# Reading an antibody interface, mutation by mutation

The starting design is an antibody Fv, paired heavy-chain and light-chain variable domains, and it has no reliably modelled position on its target, exodeoxyribonuclease III from Poeciliinae. Every structure and binding outcome here is a computed prediction, with no affinity measurement behind it.

Target sequence: DKIIVFFDLETTGLDTSQCDIIQLAAVCEERVFNKYTVPQQNIDEGATEVNGFTVQSGHLVLYESPVETIPIDDLLTSFIDFLRSFQRPVLLAAHNVKRFDAPVLTRVMKKYDLYPQFQQVVSGFLDTLLLSKRLFLGMQSYSQVSLVKIFLQRSYDAHNAEEDAKMLQELYKVWRPDQFTVLASTSEFI

Starting design: VH: EVKLEESGGGLVQPGGSMKLSCAASGFTLNVYFMNWVRQSPEKGLEWVAEIVNIPNNEAIYYAESVKERFTILRDDSKSSVYLQMNSLRAEDTGIYYCSRESVLDEDRGAFVMDVWGAGTTVTVSS VL: DIQMTQSPTSLSASVGETVTITCRTSENVGRYLTWYQQKQGKSPQVLVYNAKNLGDGVPSRFSGSGSGTQYSLKINSLQPEDFGTYYCQHTWRWPYTFGGGTKLEIK

Numbering runs sequentially along each chain, and CDRs are the antibody's binding loops. Each mutant is built on, and compared with, the best design so far, called the parent sequence.

## 1. Both chains

Q: Does a mutant with heavy-chain Tyr32 to Val, heavy-chain Phe111 to Tyr and light-chain Tyr32 to Lys retain less predicted affinity than the parent sequence?

A: Yes, less, so the parent stays. Aromatic rings leave CDR-H1 and CDR-L1, and CDR-H3 gains a hydroxyl. Neither design docks convincingly, so contacts cannot explain the difference.

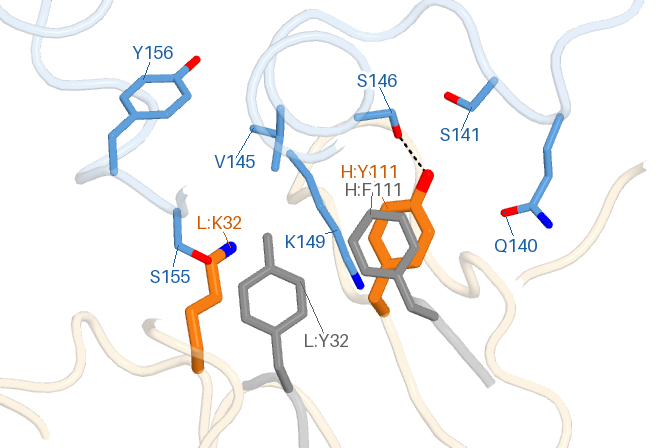
Heavy-chain Phe111 to Tyr and light-chain Tyr32 to Lys near target Lys149 and Ser155, with old side chains gray, new ones orange and target residues blue. Each close-up shows one of several predicted models, with close polar atoms joined by dashes; a bond that most other predictions lack is treated as absent in the text.

## 2. CDR-H2 and CDR-H3

Q: Suppose we swap in heavy-chain Val52 to Ile, Arg108 to Lys and Phe111 to Tyr. Is that an upgrade?

A: Yes, a predicted upgrade, and this becomes the parent sequence. A definite pose appears, with Tyr111 against the target's helical Ser146 and Lys149. Ile52 grazes target Lys149, while Lys108 brushes target Val50 and Val145. Tyr111 makes the firmest contact, but no mutation can claim sole credit.

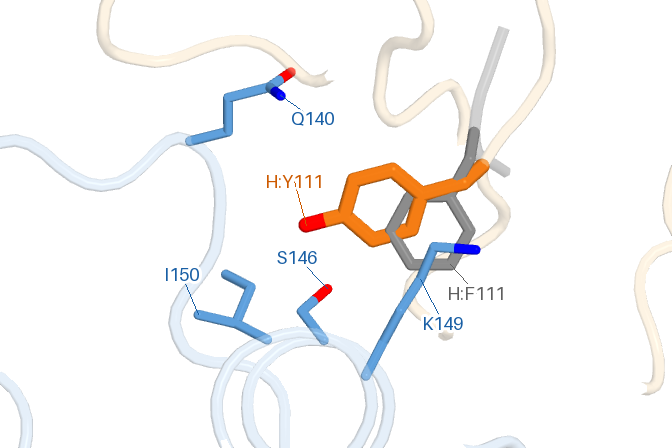
Heavy-chain Phe111 to Tyr beside target Ser146 and Lys149.

## 3. CDR-H3

Q: Verdict on heavy-chain Tyr111 to His?

A: Detrimental in the prediction, and not kept. Tyrosine rests on target Ser146 and Lys149; with histidine, the pose becomes uncertain. In these surroundings, the smaller, more polar ring may supply too little packing.

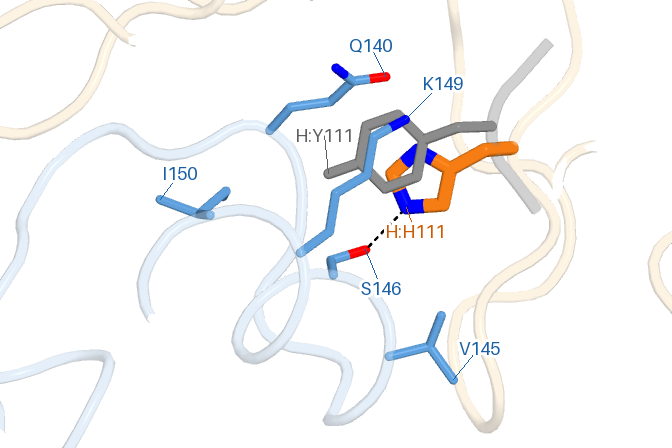
Heavy-chain Tyr111 to His beside target Ser146 and Lys149.

## 4. Three aromatic positions

Q: Is less affinity expected with heavy-chain Phe33 to Leu plus light-chain Tyr32 to Ile and Tyr96 to Ile?

A: Yes, less is expected, and the parent stays. In the parent, CDR-H1's Phe33 packs against target Lys149 and Ile150. Light-chain Tyr32 lies against target Ser155 and hydrogen-bonds to the target's Tyr156 backbone, while CDR-L3's Tyr96 hydrogen-bonds to target Lys149. Isoleucine side chains cannot make those bonds, which may help explain why no clear pose remains.

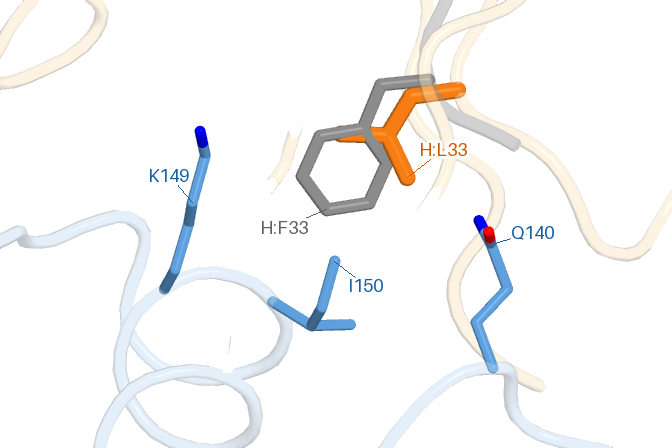
Heavy-chain Phe33 to Leu near target Lys149 and Ile150.

## 5. CDR-H3 and CDR-L3

Q: Would heavy-chain Glu101 to Leu, heavy-chain Gly109 to Pro and light-chain Thr91 to Pro be an upgrade?

A: No, a predicted downgrade, and we drop it. Glu101 forms a salt bridge with target Lys149, Gly109 skims target Ser143, Val145 and Ser146, and Thr91 makes a backbone hydrogen bond to target Ser155. Leucine erases the charge and prolines constrain both loops; any of these could unsettle the mutant, which lacks a dependable pose.

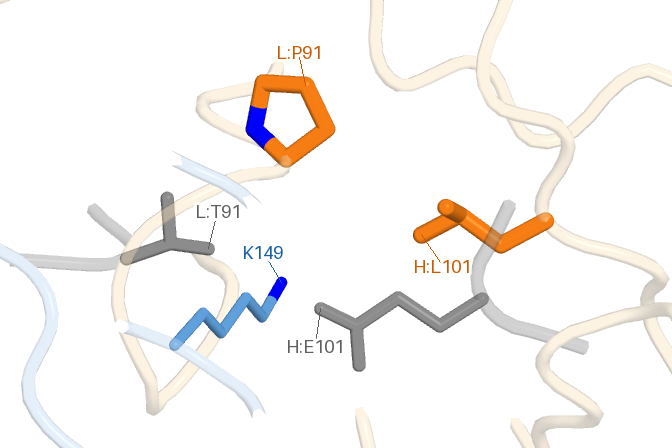
Heavy-chain Glu101 to Leu and light-chain Thr91 to Pro, with target Lys149.

## 6. CDR-L2 and CDR-L3

Q: Verdict on light-chain Lys52 to Phe, Thr91 to Ala and Trp92 to Gln?

A: Strongly detrimental to predicted binding, so the parent stands. Lys52 only grazes target Glu49, but Thr91 and Trp92 both make backbone hydrogen bonds to target Ser155, and Trp92 covers target Ser155 and Tyr156. The mutant has no settled placement, perhaps because smaller side chains support this loop-to-loop contact poorly.

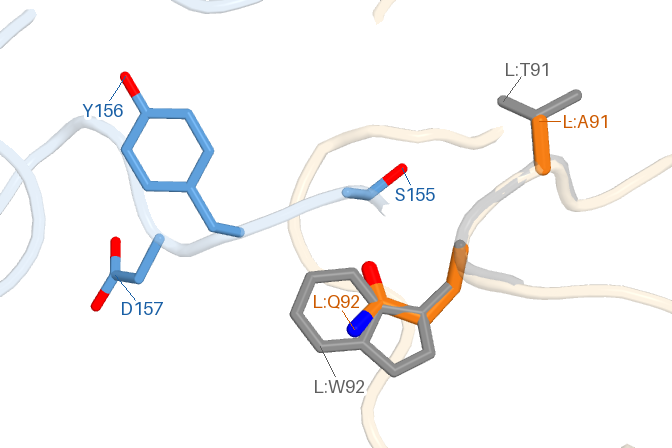
Light-chain Trp92 to Gln and Thr91 to Ala, overlaid on the parent's pose near target Ser155 and Tyr156.

## 7. Three binding loops

Q: Does the mutant with heavy-chain Ile54 to Pro, heavy-chain Val103 to Ile and light-chain Trp94 to Tyr retain less predicted affinity?

A: Yes, it retains less and is set aside. CDR-H2's Ile54 meets target Ile150, and CDR-L3's Trp94 meets target Gln153. CDR-H3's Val103 nestles against target Gln140 and Ser141, with a backbone hydrogen bond to the former. All three stay largely nonpolar, yet docking becomes doubtful, suggesting that shape matters somewhere among them.

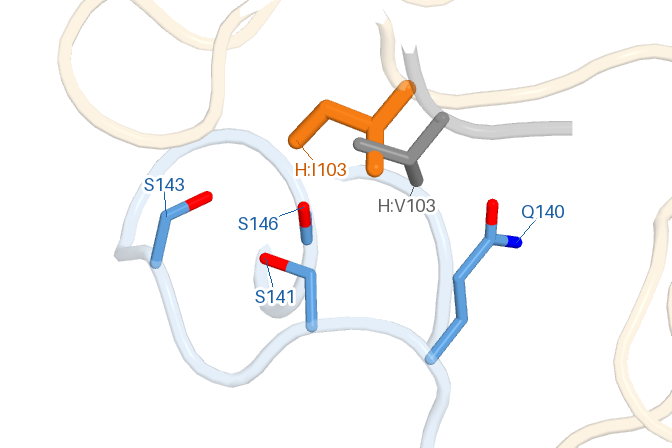
Heavy-chain Val103 to Ile near target Gln140 and Ser141.

## 8. CDR-H1 and CDR-H3

Q: Suppose we try heavy-chain Tyr32 to Phe, Ser102 to Asn and Gly109 to Leu. An upgrade?

A: No, a large predicted downgrade, with no trustworthy pose, and the parent stays. Tyr32 leans on target Gln140, which Ser102 just reaches. Gly109 lies close to target Ser143, Val145 and Ser146, so leucine may crowd that spot, though its effect is not isolated.

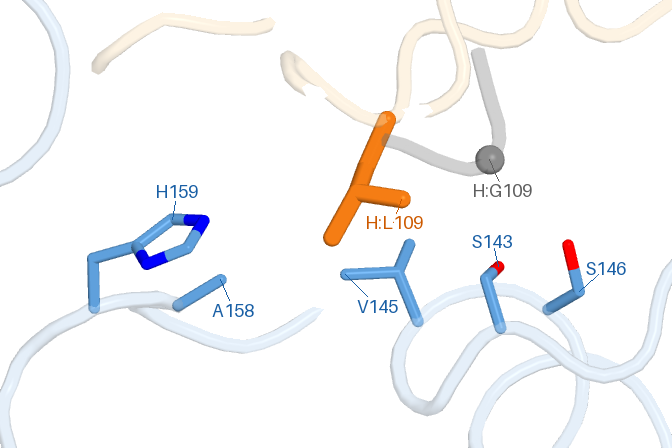
Heavy-chain Gly109 to Leu near target Ser143, Val145 and Ser146.

## 9. CDR-H1 and CDR-H3 again

Q: Verdict on heavy-chain Leu29 to Phe, Phe33 to Glu and Tyr111 to His?

A: Strongly beneficial in the prediction, and this is the new parent sequence. Position 29 makes no lasting target contact either way. Glu33 keeps phenylalanine's packing on target Ile150 but not on Lys149. His111 keeps tyrosine's packing on target Ser146 and Lys149 and adds a hydrogen bond to that serine. The same histidine fares worse alone in mutant 3, so its value apparently depends on the accompanying mutations.

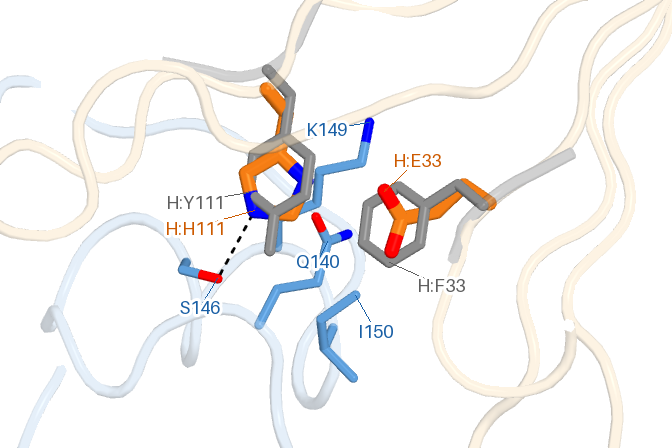
Heavy-chain Tyr111 to His and Phe33 to Glu near target Ser146, Lys149 and Ile150.

## 10. CDR-H1 and CDR-H2

Q: Is less affinity expected with heavy-chain Glu33 to Leu, Glu50 to Leu and Pro55 to Trp?

A: Yes, far less is expected, so the parent remains. Leu33 still meets target Ile150, and Trp55 extends proline's contact with target Phe151 to Phe136. Heavy-chain Ile54 also reaches both rings, and light-chain Thr91 gains a backbone hydrogen bond to target Lys149. However, that lysine loses its salt bridges to heavy-chain Glu50 and Glu101, and heavy-chain Ala59 leaves target Gln153. Extra hydrophobic packing seemingly cannot repay the lost charge pairing.

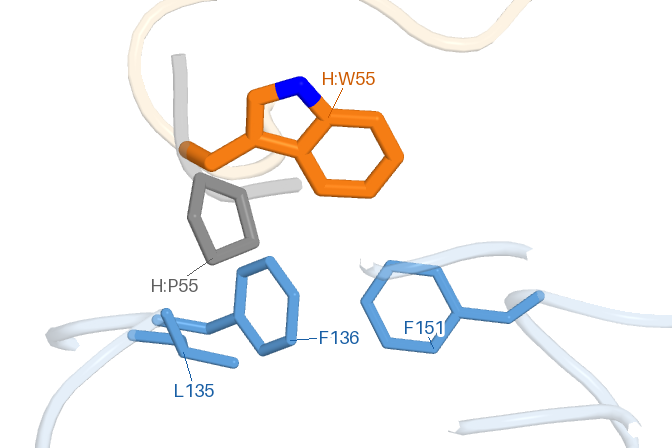
Heavy-chain Pro55 to Trp near target Phe136 and Phe151, with the parent overlaid on the mutant's pose.

## 11. CDR-L3

Q: Would light-chain Trp92 to Phe be an upgrade?

A: No, a steep predicted downgrade, and it is discarded. Tryptophan spans target Ser155 and Tyr156 and makes a backbone hydrogen bond to the serine. Phenylalanine leaves the pose unresolved, so being aromatic seems insufficient; the broad indole ring probably matters.

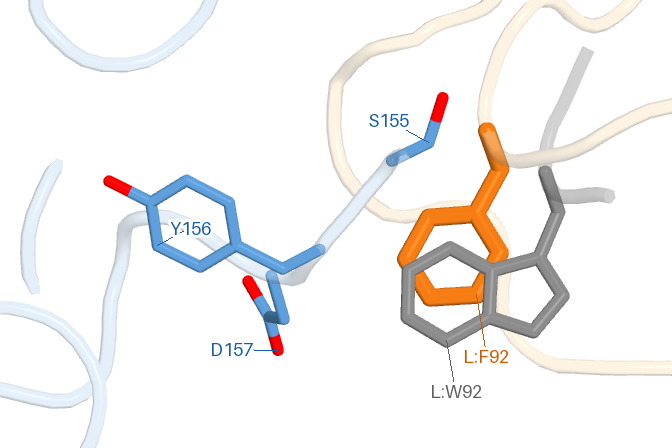
Light-chain Trp92 to Phe beside target Ser155 and Tyr156.

## 12. CDR-H2 and CDR-L3

Q: Verdict on heavy-chain Ile54 to Met with light-chain Trp92 to Asn and Trp94 to Leu?

A: Highly detrimental, as computed, so the parent stays. Ile54 lightly touches target Ile150 and Gln153, while the tryptophans cover target Gln153, Ser155 and Tyr156. No firm pose survives. Given mutant 11, losing Trp92 could be enough to explain this.

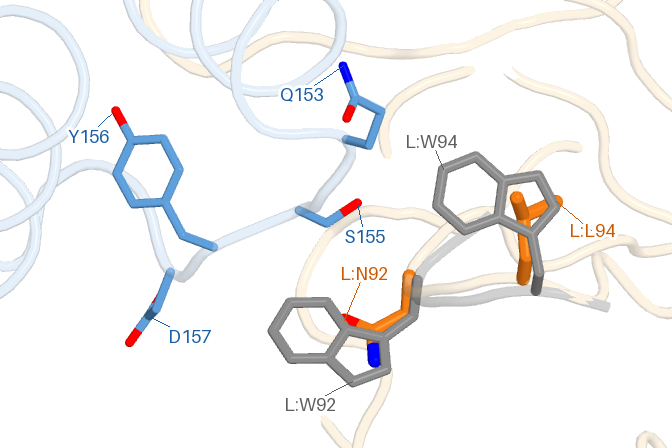
Light-chain Trp92 to Asn and Trp94 to Leu, overlaid on the parent's pose near target Gln153, Ser155 and Tyr156.

## 13. CDR-H2

Q: Does the heavy-chain Glu50 to Asp mutant retain less predicted affinity?

A: Yes, far less, and it is not kept. Glu50 forms a salt bridge with target Lys149, whereas the mutant cannot be placed with confidence. Aspartate has the same charge but is one carbon shorter, so reach appears to matter too.

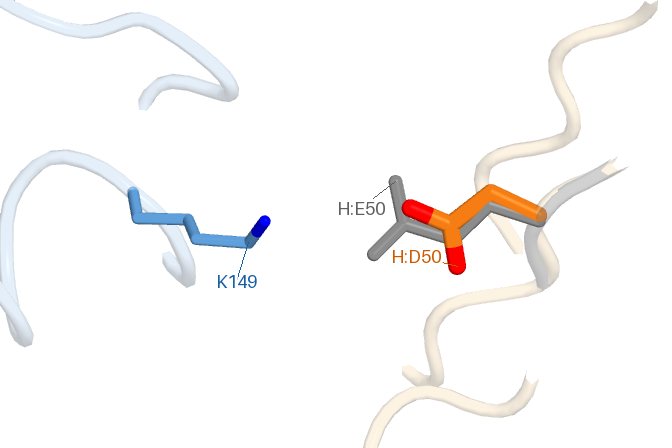
Heavy-chain Glu50 to Asp, overlaid on the parent's pose beside target Lys149.

## 14. CDR-L1

Q: Suppose we swap in light-chain Gly30 to Asn. Is that an upgrade?

A: Yes, a predicted upgrade, and it becomes the parent sequence. Glycine has no steady contact, while asparagine's polar amide sits just within reach of target Asp157. Elsewhere, light-chain Lys52 gains a salt bridge with target Glu49, so the benefit may be partly indirect.

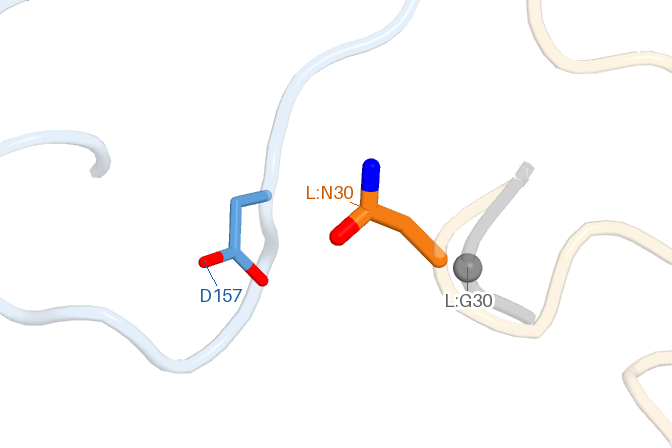
Light-chain Gly30 to Asn beside target Asp157.

## 15. CDR-H2, CDR-L1 and CDR-L3

Q: Verdict on heavy-chain Ile52 to Glu with light-chain Asn30 to Leu and Thr91 to Gln?

A: Very detrimental in the prediction, and we keep the parent. Ile52 brushes target Lys149 and Ile150, Asn30 brushes target Asp157, and Thr91 makes its backbone bond to target Ser155. The mutant finds no reliable pose. Placing a charge beside the target's isoleucine may be costly, but the other mutations could contribute.

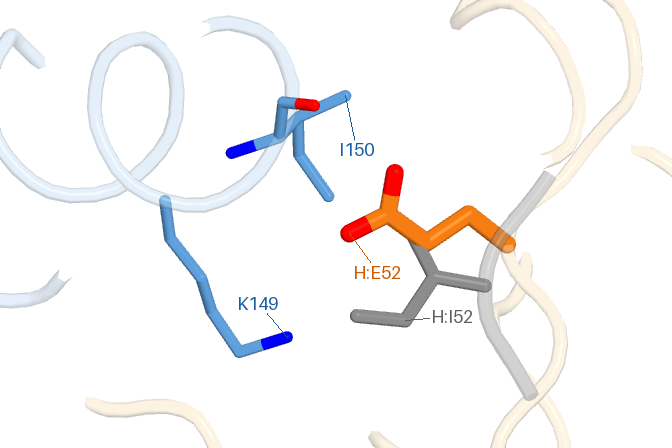
Heavy-chain Ile52 to Glu near target Lys149 and Ile150.

## 16. CDR-H2 again

Q: Is less affinity expected with heavy-chain Ile52 to Val?

A: Yes, far less is expected, and Ile52 stays. Valine still grazes target Ile150 but no longer Lys149. Heavy-chain Glu33 trades target Ile150 for packing and a salt bridge with Lys149, and light-chain Arg31 meets target Glu49. Meanwhile, light-chain Tyr32 loses its packing on target Ser155, and light-chain Thr91 its bond there. One methyl group seems to help seat both chains.

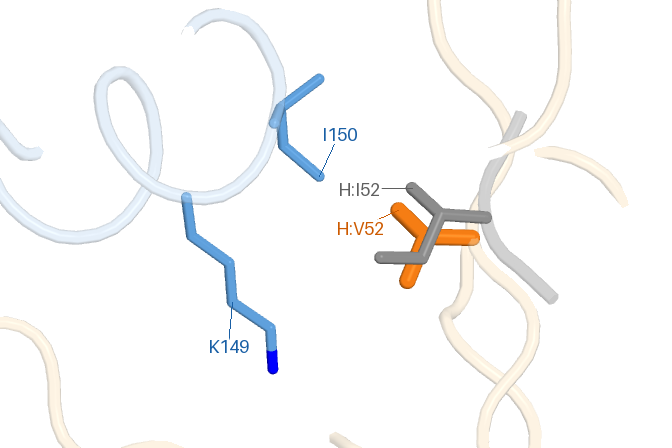
Heavy-chain Ile52 to Val near target Lys149 and Ile150.

## 17. CDR-H1

Q: Would heavy-chain Val31 to Tyr be an upgrade?

A: No, a large predicted downgrade, so the parent stands. Valine just skims the target loop at Gly138 and Gln140. With tyrosine the pose is uncertain, possibly because the ring has no room there.

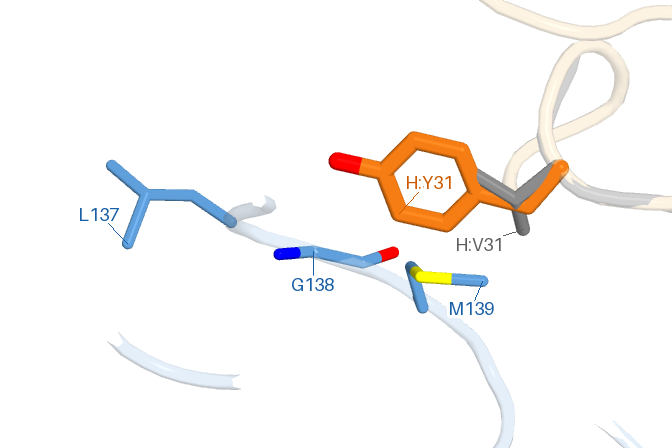
Heavy-chain Val31 to Tyr, overlaid on the parent's pose near target Leu137, Gly138 and Met139.

## What the target wants

The best design is mutant 14, with a confidently modelled interface and far better predicted binding than the start. It carries heavy-chain Leu29 to Phe, Phe33 to Glu, Val52 to Ile, Arg108 to Lys and Phe111 to His, plus light-chain Gly30 to Asn.

Final design: VH: EVKLEESGGGLVQPGGSMKLSCAASGFTFNVYEMNWVRQSPEKGLEWVAEIINIPNNEAIYYAESVKERFTILRDDSKSSVYLQMNSLRAEDTGIYYCSRESVLDEDKGAHVMDVWGAGTTVTVSS VL: DIQMTQSPTSLSASVGETVTITCRTSENVNRYLTWYQQKQGKSPQVLVYNAKNLGDGVPSRFSGSGSGTQYSLKINSLQPEDFGTYYCQHTWRWPYTFGGGTKLEIK

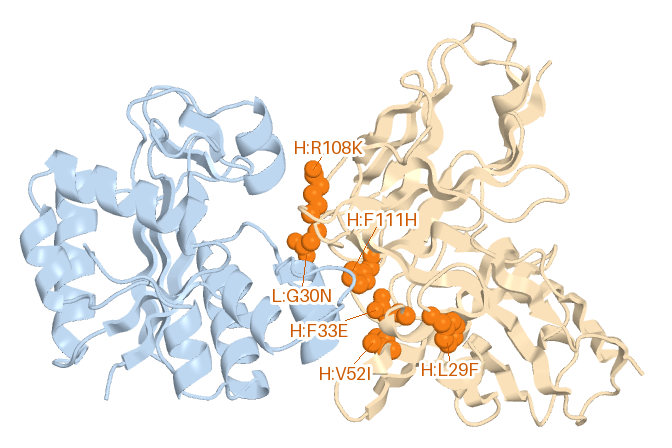
The final complex, with the target pale blue, the binder pale orange and side chains that differ from the start as orange spheres.

The predictions favor surrounding target Lys149 with full-length glutamates at heavy-chain 50 and 101 and a hydrogen-bonding tyrosine at light-chain 96. Along the same helix, they favor heavy-chain His111 at target Ser146, in company with Phe29 and Glu33, and heavy-chain Ile52, Ile54 and Pro55 around target Ile150 and Phe151.

On one flank, heavy-chain Tyr32, Glu101 and Val103 hold target Gln140. On the other, the target's Gln153 to Asp157 loop takes aromatic cover from light-chain Tyr32, Trp92 and Trp94 and heavy-chain framework Tyr61, with backbone bonds from light-chain Thr91 and Trp92. Polar light-chain Asn30 suits the rim, and light-chain Lys52 pairs with target Glu49.

The predictions argue against shrinking light-chain Trp92, heavy-chain Glu50 or heavy-chain Ile52, and against a bulky ring at heavy-chain 31. Less certainly, since those mutations come in groups, they discourage enlarging heavy-chain Gly109 or trading the acids around target Lys149 for hydrophobic bulk.